# Nanobody replacements against endoribonuclease MazF3

An aspartate sat between a strand and a short helix at the modelled site on endoribonuclease MazF3, with an arginine-bearing loop and a second helix nearby. Neither structures nor outcomes were measured: a model predicted each complex, and its assessment of the interface gave the effect of each replacement.

Target sequence: MRPIHIAQLDKARPVLILTREVVRPHLTNVTVAPITTTVRGLATEVPVDAVNGLNQPSVVSCDNTQTIPVCDLGRQIGYLLASQEPALAEAIGNAFDLDWVVA

Starting nanobody: QLQLVESGGGLVQPGGSLRLSCEASGFDISGYVMYWYRQAPGKQRELVAFIWSTGSAYYADSVKGRFTISRDNAKNTVYLQMNSLRPEDTAIYYCVTWLVSGGRNSKYWGKGTPVTVSS

Folding the sequences together gives this model.
């Protein structure tokens, strides 16, 4: 399952780890998507909540992905469930205007 | 076998109300975010509302204050209460969720229930 951490961005915020787990131990940077309670209803958002370790109804914002130093990554607070990975895949595809979605 | 079955649509006058239901089978909705979409003739599908697993809700601006989404996990059912209906609400309404499959996934759509708002 894909981990959710607290990360130091402009302030301490929850983030979803996007970088593949197999390579993360070898990297000094990690790519993340911020998690926010500001919901816009966009096809690039993935709803997350207490099941994922969030204390409020929130969304993963795939439009605002960023790469941060691993040292700015704080403790793990939860994870994205396997059942939510299809929604993430579509949200990322929409965020980067990908032409190919394999069904 | 996974199914989403919508019901409760019909013909109604402007200002009227309808309550849509979406009964799920083959999976337990309690772990899922559940969505209502609609598609008017000649238009693209649009998001109407969705409900987090915890019961909190999001509404599109066009329906906010008039529509209410709710869930009853014990009955494996999601509802859409539609009040103050307008002709522009005329559409086929779909219950939608995301399915876990053998590595390939998309939105899973119910059959839809038609709603017509006209005098």
């Amino acid at each position: 399952m894909r981990p959710i951490h607290i990360a130091q961005l402009d302030k301490a915020r929850p983030v979803l780890i996007l970088t593949r787990e197999v390579v993360r131990p070898h990297l000094t940077n990690v790519t993340v998507a911020p998690i926010t309670t500001t919901v816009r209803g966009l096809a690039t958002e993935v709803p997350v909540d207490a099941v994922n370790g969030l204390n409020q109804p929130s969304v993963v914002s795939c439009d605002n992905t960023q790469t941060i130093p691993v040292c700015d990554l704080g403790r793990q607070i939860g994870y994205l469930l396997a059942s939510q990975e299809p929604a993430l895949a579509e949200a990322i595809g929409n965020a980067f205007d990908l032409d190919w979605v394999v069904a | 076998q996974l199914q989403l079955v919508e019901s409760g649509g019909g013909l109604v006058q402007p200002g009227g109300s309808l309550r849509l239901s979406c009964e799920a089978s083959g999976f337990d909705i309690s772990g899922y975010v559940m969505y209502w979409y609609r598609q008017a003739p000649g238009k693209q599908r649009e998001l109407v509302a969705f409900i987090w697993s915890t019961g909190s809700a999001y509404y599109a601006d066009s329906v906010k204050g008039r529509f209410t989404i709710s869930r009853d996990n014990a009955k494996n059912t999601v509802y859409l209460q539609m009040n103050s209906l307008r002709p522009e609400d005329t559409a086929i309404y779909y219950c939608v969720t995301w399915l876990v499959s053998g590595g390939r996934n998309s939105k899973y759509w119910g059959k839809g229930t038609p709603v017509t708002v006209s005098s």

Residues were numbered sequentially along each chain, not by an antibody scheme. Every replacement was made in the nanobody, and only a variant that ranked higher than the running best was carried forward.

## Trial 1: histidine in place of Arg104

Histidine in place of Arg104, in CDR3, raised predicted affinity and was kept. The model could not place the starting design reliably, and the histidine made no consistent contact with the target, so contacts did not explain the gain.

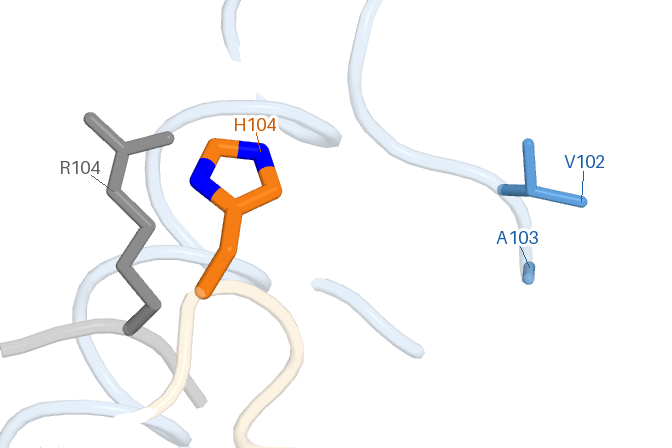
Histidine (orange) in place of Arg104 (gray), with target Val102 and Ala103 (blue). The close-ups each come from a single predicted structure, whose polar contacts are dashed; some don't hold up in repeat predictions, and the text doesn't count them.

## Trial 2: tyrosine in place of Val33, leucine in place of Phe50

With tyrosine in place of Val33 in CDR1 and leucine in place of Phe50 in CDR2, the design ranked far lower. Both original side chains had rested against target Pro47, and the variant had no reliable placement. A close hydrophobic fit was probably disturbed, though neither replacement could be blamed individually.

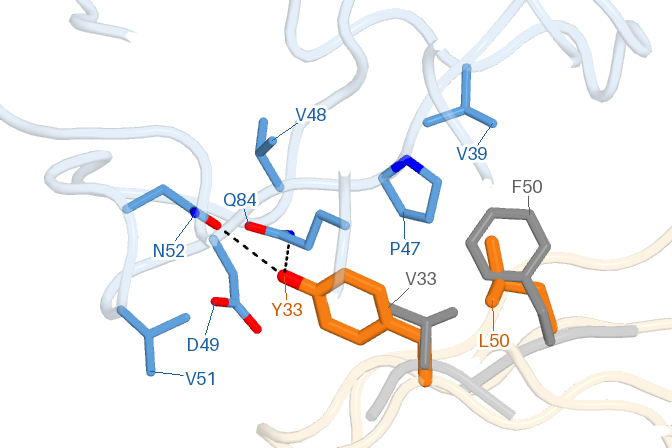
Tyrosine in place of Val33 and leucine in place of Phe50, with target residues including Val39 and Pro47.

## Trial 3: tyrosine in place of Trp98

Tyrosine in place of Trp98, in CDR3, made the nanobody more likely to bind, by the model, and was carried forward. Tryptophan had lain against target Pro86, Ala87 and Glu90. Tyrosine still covered Pro86 and Ala87 and formed a hydrogen bond to Glu90. A smaller ring with a polar tip may have suited this partly charged helix face.

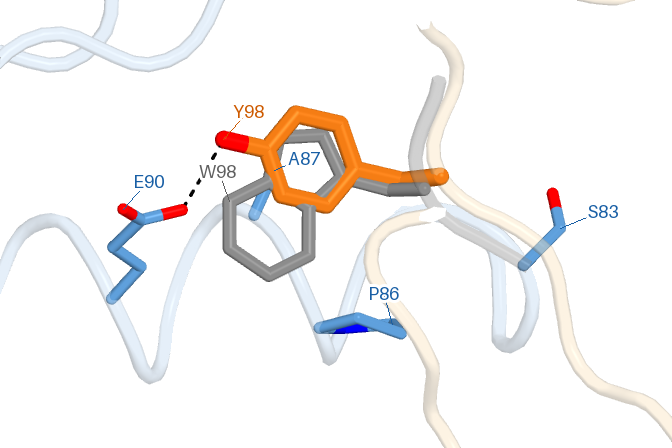
Tyrosine in place of Trp98, with target Ser83, Pro86, Ala87 and Glu90.

## Trial 4: glutamine in place of Ser53

Glutamine in place of Ser53, in CDR2, ranked higher and joined the running best. Serine had hydrogen-bonded to target Asp49 through both backbone and side chain, whereas glutamine only brushed target Asp49, Val51, Leu81 and Gln84. These lighter contacts offered no clear reason for the result.

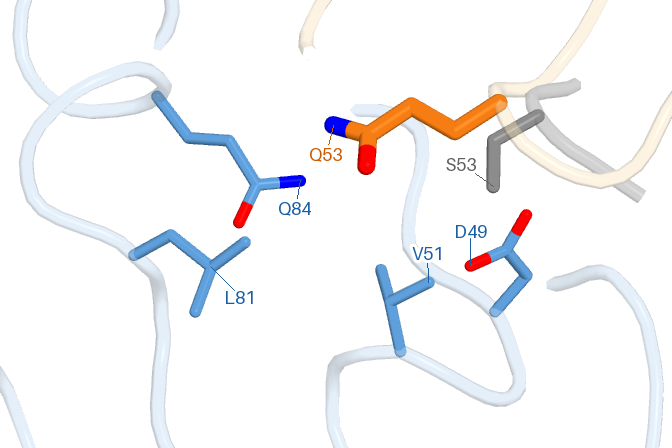
Glutamine in place of Ser53, with target Asp49, Val51, Leu81 and Gln84.

## Trial 5: glycine in place of Ser106

With glycine in place of Ser106, predicted affinity rose, and the replacement stayed. Either residue at this CDR3 position only grazed target Pro86. Elsewhere, binder Val100 gained contact with target Ser83, while binder Asn105 eased off Pro86. Glycine's flexibility may have let the loop settle differently.

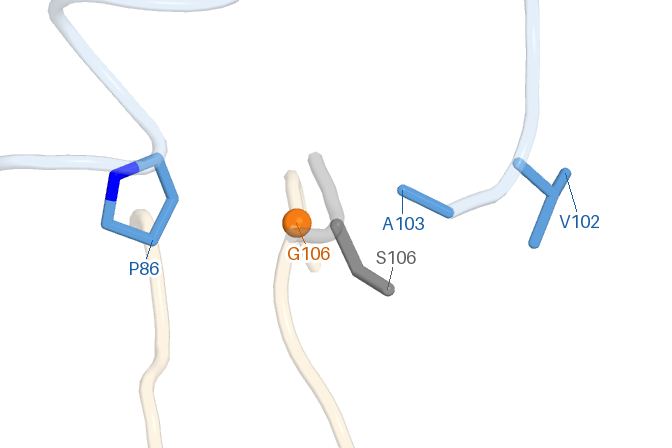
Glycine in place of Ser106, with target Pro86, Val102 and Ala103.

## Trial 6: tryptophan in place of Val33

Tryptophan in place of Val33 left the design far less likely to bind, by the model. Valine had sat against target Pro47, but with tryptophan no dependable arrangement emerged. Together with the earlier tyrosine variant, this suggested little room for an aromatic ring here.

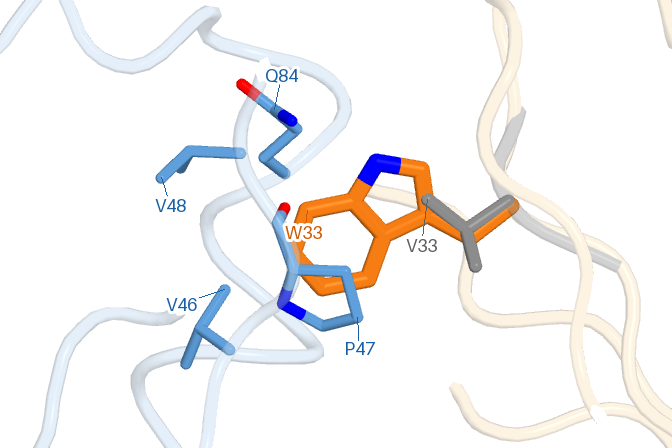
Tryptophan in place of Val33, overlaid on the earlier design's pose, with target Val46, Pro47, Val48 and Gln84.

## Trial 7: serine in place of Tyr98

Serine in place of Tyr98 ranked lower. It retained contact with target Pro86 and Ala87 and hydrogen-bonded to Glu90, which tyrosine had simply leaned on in the running best. Target Ser83 gained a hydrogen bond with the backbone of binder Gly31 but lost contact with binder Val100. A hydroxyl apparently could not make up for the missing ring.

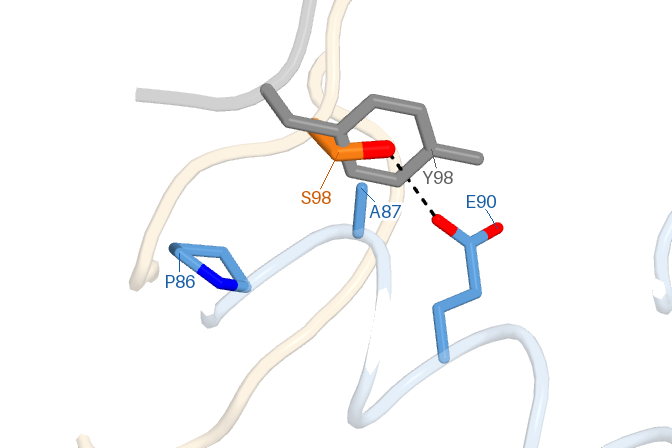
Serine in place of Tyr98, with target Pro86, Ala87 and Glu90.

## Trial 8: glycine in place of Tyr58

With glycine in place of Tyr58, in CDR2, predicted affinity fell sharply. Tyrosine had lain along target Val39, Arg40 and Gly41, hydrogen-bonding to the Arg40 backbone. Without that side chain the model could not settle on a complex, suggesting that the ring anchored the nanobody to this loop.

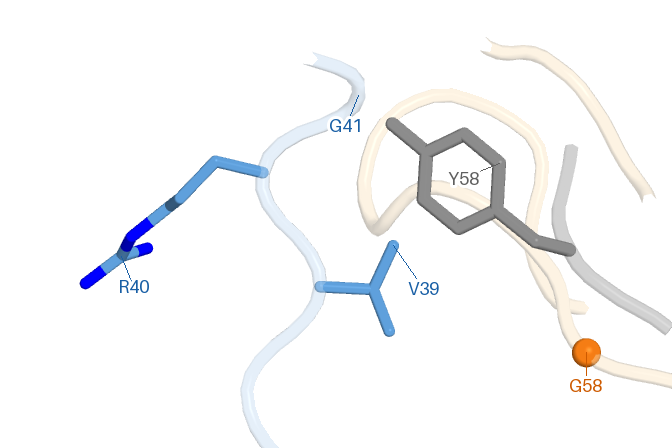
Glycine in place of Tyr58, with target Val39, Arg40 and Gly41.

## Trial 9: phenylalanine in place of Asn105

Phenylalanine in place of Asn105, in CDR3, ranked about level with the running best and was not kept. Asparagine had skimmed target Pro86, whereas the ring pressed against target Glu85, Pro86 and Ala89. Covering more of the helix brought no predicted benefit.

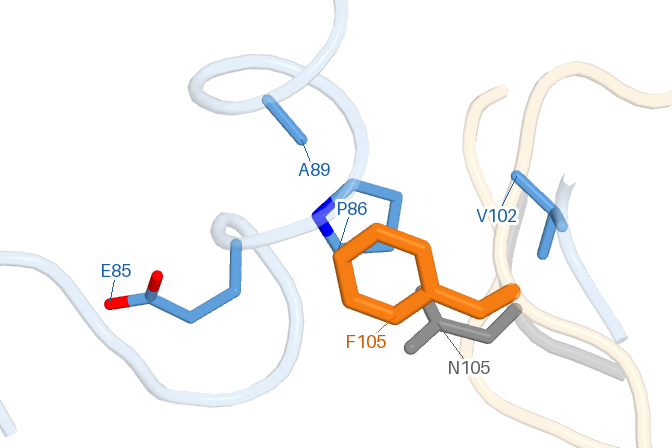
Phenylalanine in place of Asn105, with target Glu85, Pro86, Ala89 and Val102.

## Trial 10: threonine in place of Gln53, glycine in place of Val100

Threonine in place of Gln53, together with glycine in place of Val100, left predicted affinity essentially unchanged. Threonine preserved the backbone hydrogen bond to target Asp49 and exchanged contact with target Val51 for a side-chain bond to Asp49, while binder Thr54 lost its bonds to that aspartate. Glycine only grazed target Ala82, Ser83 and Pro86, where valine had rested on the latter two. Gains and losses may have cancelled.

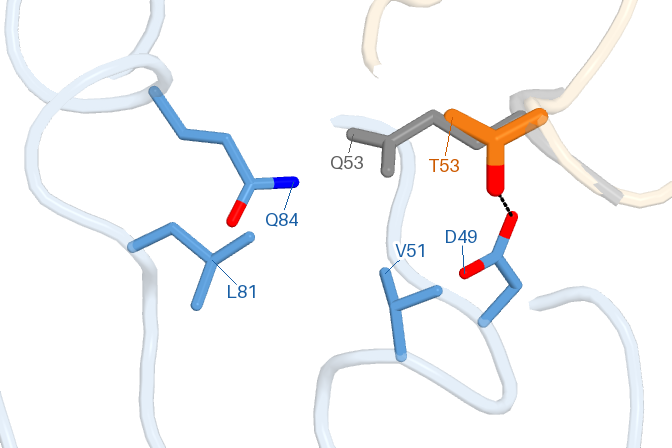
Threonine in place of Gln53, with target Asp49, Val51, Leu81 and Gln84.

## Trial 11: valine in place of Asn105

With valine in place of Asn105, the nanobody was about as likely to bind, by the model. Both side chains scarcely reached target Pro86. Like the phenylalanine trial, this pointed to a peripheral position that accepted polar and nonpolar residues.

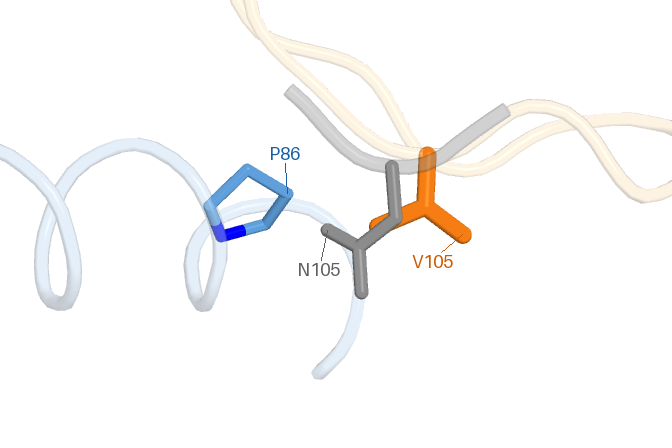
Valine in place of Asn105, with target Pro86.

## Trial 12: lysine in place of Tyr98

Lysine in place of Tyr98 ranked far lower. It met target Ala87 and formed a salt bridge with Glu90, but gave up tyrosine's contact with Pro86, and binder Val100 came away from target Ser83. Covering the proline with a ring seemed to matter more here than pairing charges.

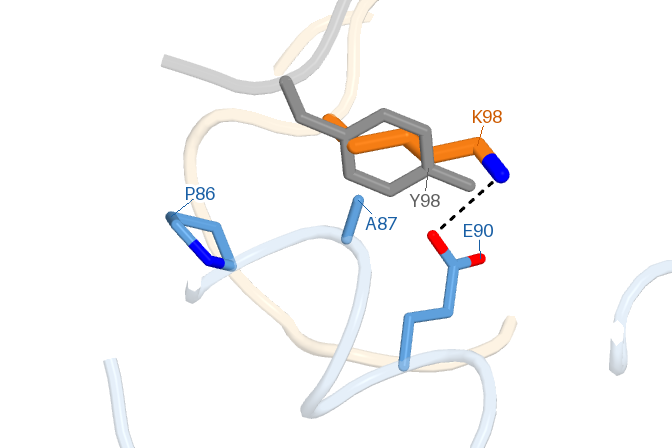
Lysine in place of Tyr98, with target Pro86, Ala87 and Glu90.

## Trial 13: valine in place of Leu99

Valine in place of Leu99, in CDR3, made no appreciable difference to predicted affinity. Each had only glancing contact with target Pro86, so shortening the side chain probably cost the interface little.

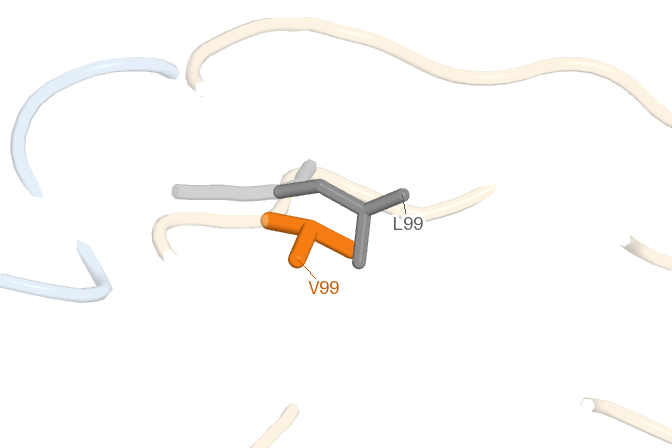
Valine in place of Leu99, with no target residue near enough to draw.

## Trial 14: tryptophan in place of Thr54

Tryptophan in place of Thr54, in CDR2, made binding far less likely, by the model. Threonine had nestled against target Asp49, hydrogen-bonding through backbone and side chain, while the variant's placement was uncertain. The bulky indole probably could not reproduce a small hydroxyl's fit to the carboxylate.

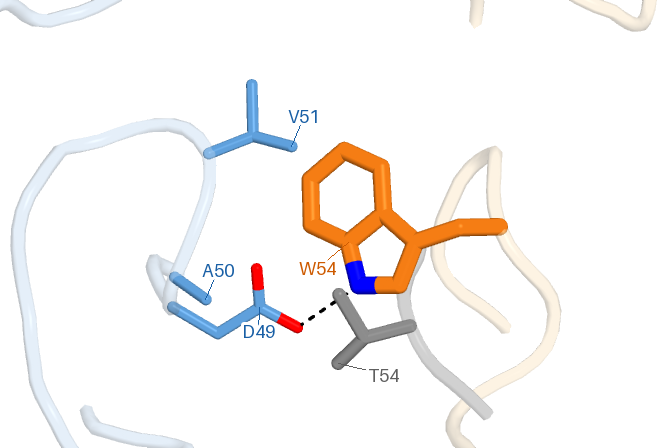
Tryptophan in place of Thr54, with target Asp49, Ala50 and Val51.

## Trial 15: leucine in place of Ser56

With leucine in place of Ser56, also in CDR2, predicted affinity fell steeply. Both residues lay against target Pro57, so the contacts left the drop unexplained. Crowding by the larger side chain was one possibility.

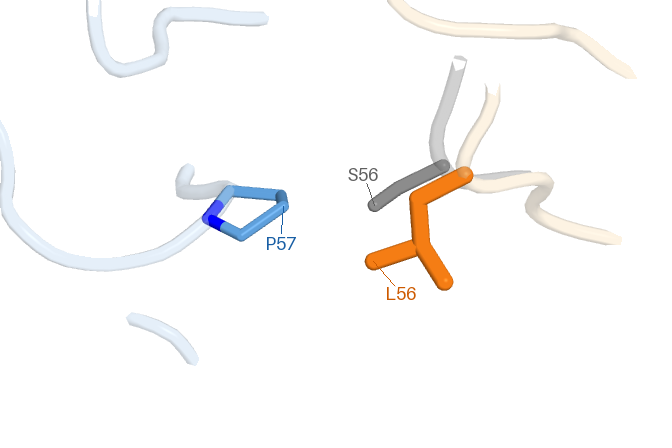
Leucine in place of Ser56, with target Pro57.

## Trial 16: tryptophan in place of Tyr58, alanine in place of Leu99

Tryptophan in place of Tyr58, combined with alanine in place of Leu99, ranked higher, and both were kept. Tryptophan covered target Val39, Arg40 and Gly41 as tyrosine had, but hydrogen-bonded to the backbone of Val39 instead of Arg40. Alanine stayed marginal, brushing target Ser83 and Pro86, and binder Val100 lost its Ser83 contact. The broader ring may have suited the loop, but its effect was not isolated.

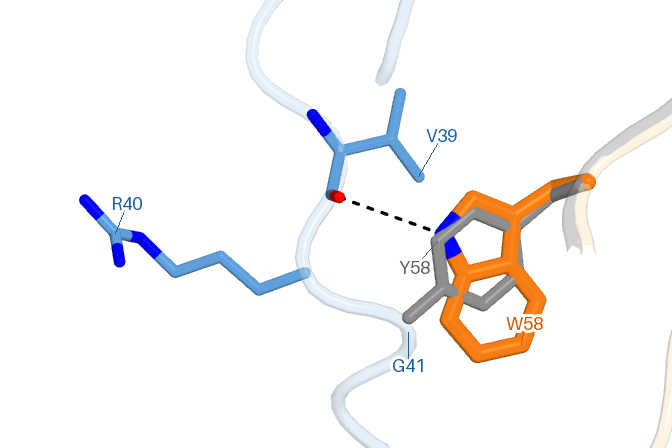
Tryptophan in place of Tyr58, with target Val39, Arg40 and Gly41.

## Trial 17: serine in place of Gln53

With serine in place of Gln53, predicted affinity held about steady, so glutamine stayed. Serine kept the backbone hydrogen bond to target Asp49 and added a side-chain one, but lost target Val51. Binder Val100 regained target Ser83. Glutamine's earlier advantage apparently depended on the surrounding sequence.

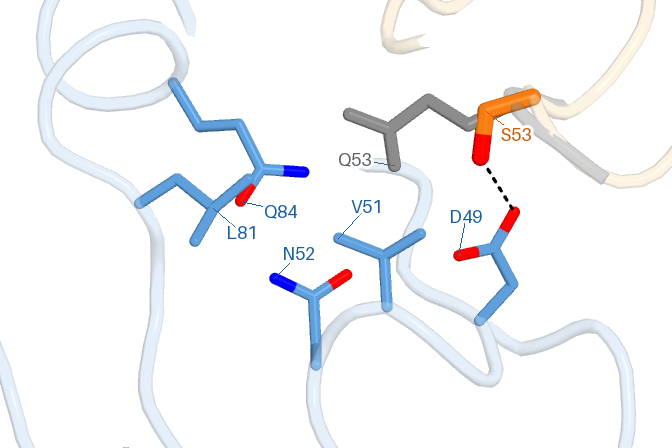
Serine in place of Gln53, with target residues including Asp49 and Val51.

## Trial 18: arginine in place of Trp58

Arginine in place of Trp58 ranked far lower. Tryptophan had spanned target Val39 to Gly41 and bonded to the loop's backbone, whereas the variant could not be placed with confidence. A flexible, positive side chain was probably a poor substitute for a ring, especially beside target Arg40.

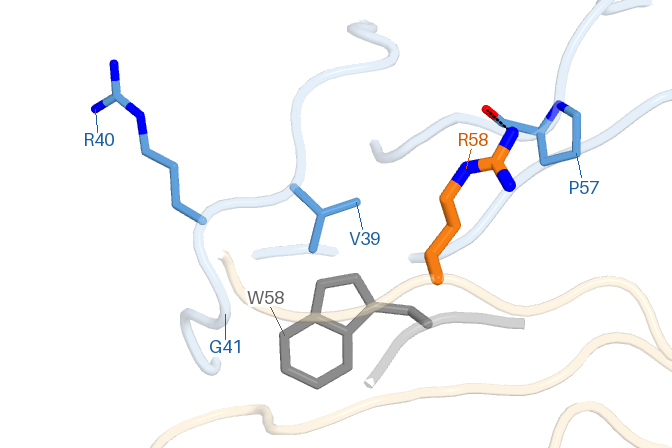
Arginine in place of Trp58, with target Val39, Arg40, Gly41 and Pro57.

## Trial 19: aspartate in place of Thr54, proline in place of Lys107

With aspartate in place of Thr54 and proline in place of Lys107, predicted affinity fell heavily. Threonine had hydrogen-bonded to target Asp49, and the CDR3 lysine had formed a salt bridge with target Glu90. No convincing complex remained. Aspartate may have repelled Asp49, and proline offered no charge for Glu90, but their effects could not be separated.

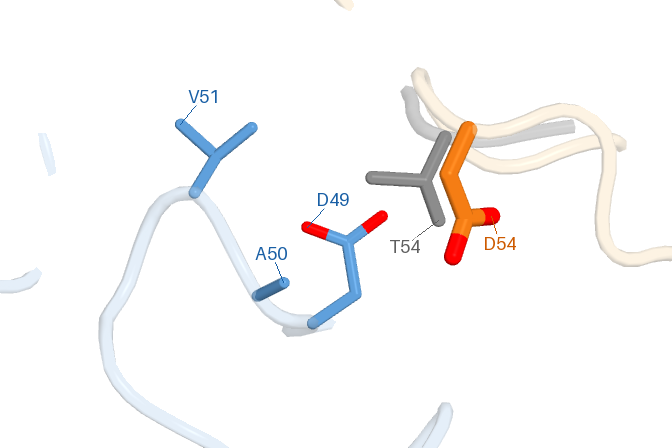
Aspartate in place of Thr54, overlaid on the earlier design's pose, with target Asp49, Ala50 and Val51.

## The final design and what the predictions favored

The best design came from trial 16 and ranked far higher than the start. It carried six new residues: Gln53, Trp58, Tyr98, Ala99, His104 and Gly106.

Final nanobody: QLQLVESGGGLVQPGGSLRLSCEASGFDISGYVMYWYRQAPGKQRELVAFIWQTGSAWYADSVKGRFTISRDNAKNTVYLQMNSLRPEDTAIYYCVTYAVSGGHNGKYWGKGTPVTVSS

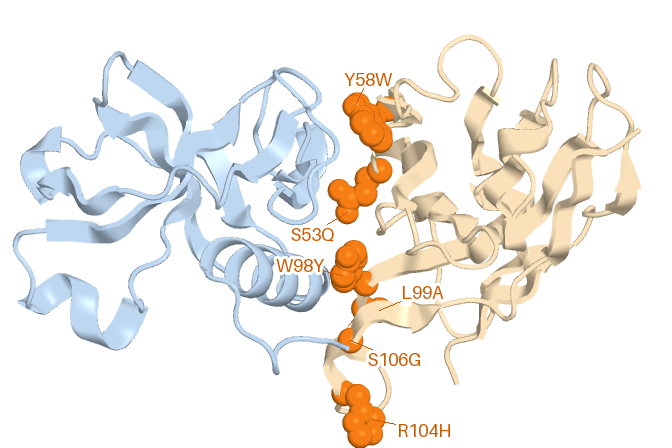
The final complex, with the target pale blue, the nanobody pale orange and side chains that differ from the start as orange spheres.

CDR2 carried much of the modelled interface. The predictions favored a hydrogen-bonding aromatic at binder position 58, against target Val39 to Gly41, and small hydroxyl side chains at 54 and 56, facing target Asp49 and Pro57. Binder Trp52, never varied, contacted both those residues and hydrogen-bonded to the backbones of target Val48 and Ser58. At target Pro47, the model preferred the binder's compact Val33, alongside Tyr35 and Phe50.

On the target helix bearing Pro86 and Glu90, the predictions favored tyrosine at binder position 98, with binder Lys107 supplying the salt bridge. Binder positions 53, 99 and 105 were more tolerant. The changes to avoid, by the model, were added bulk at 33, 54 or 56, loss of the ring at 58 or 98, and aspartate at 54 combined with proline at 107.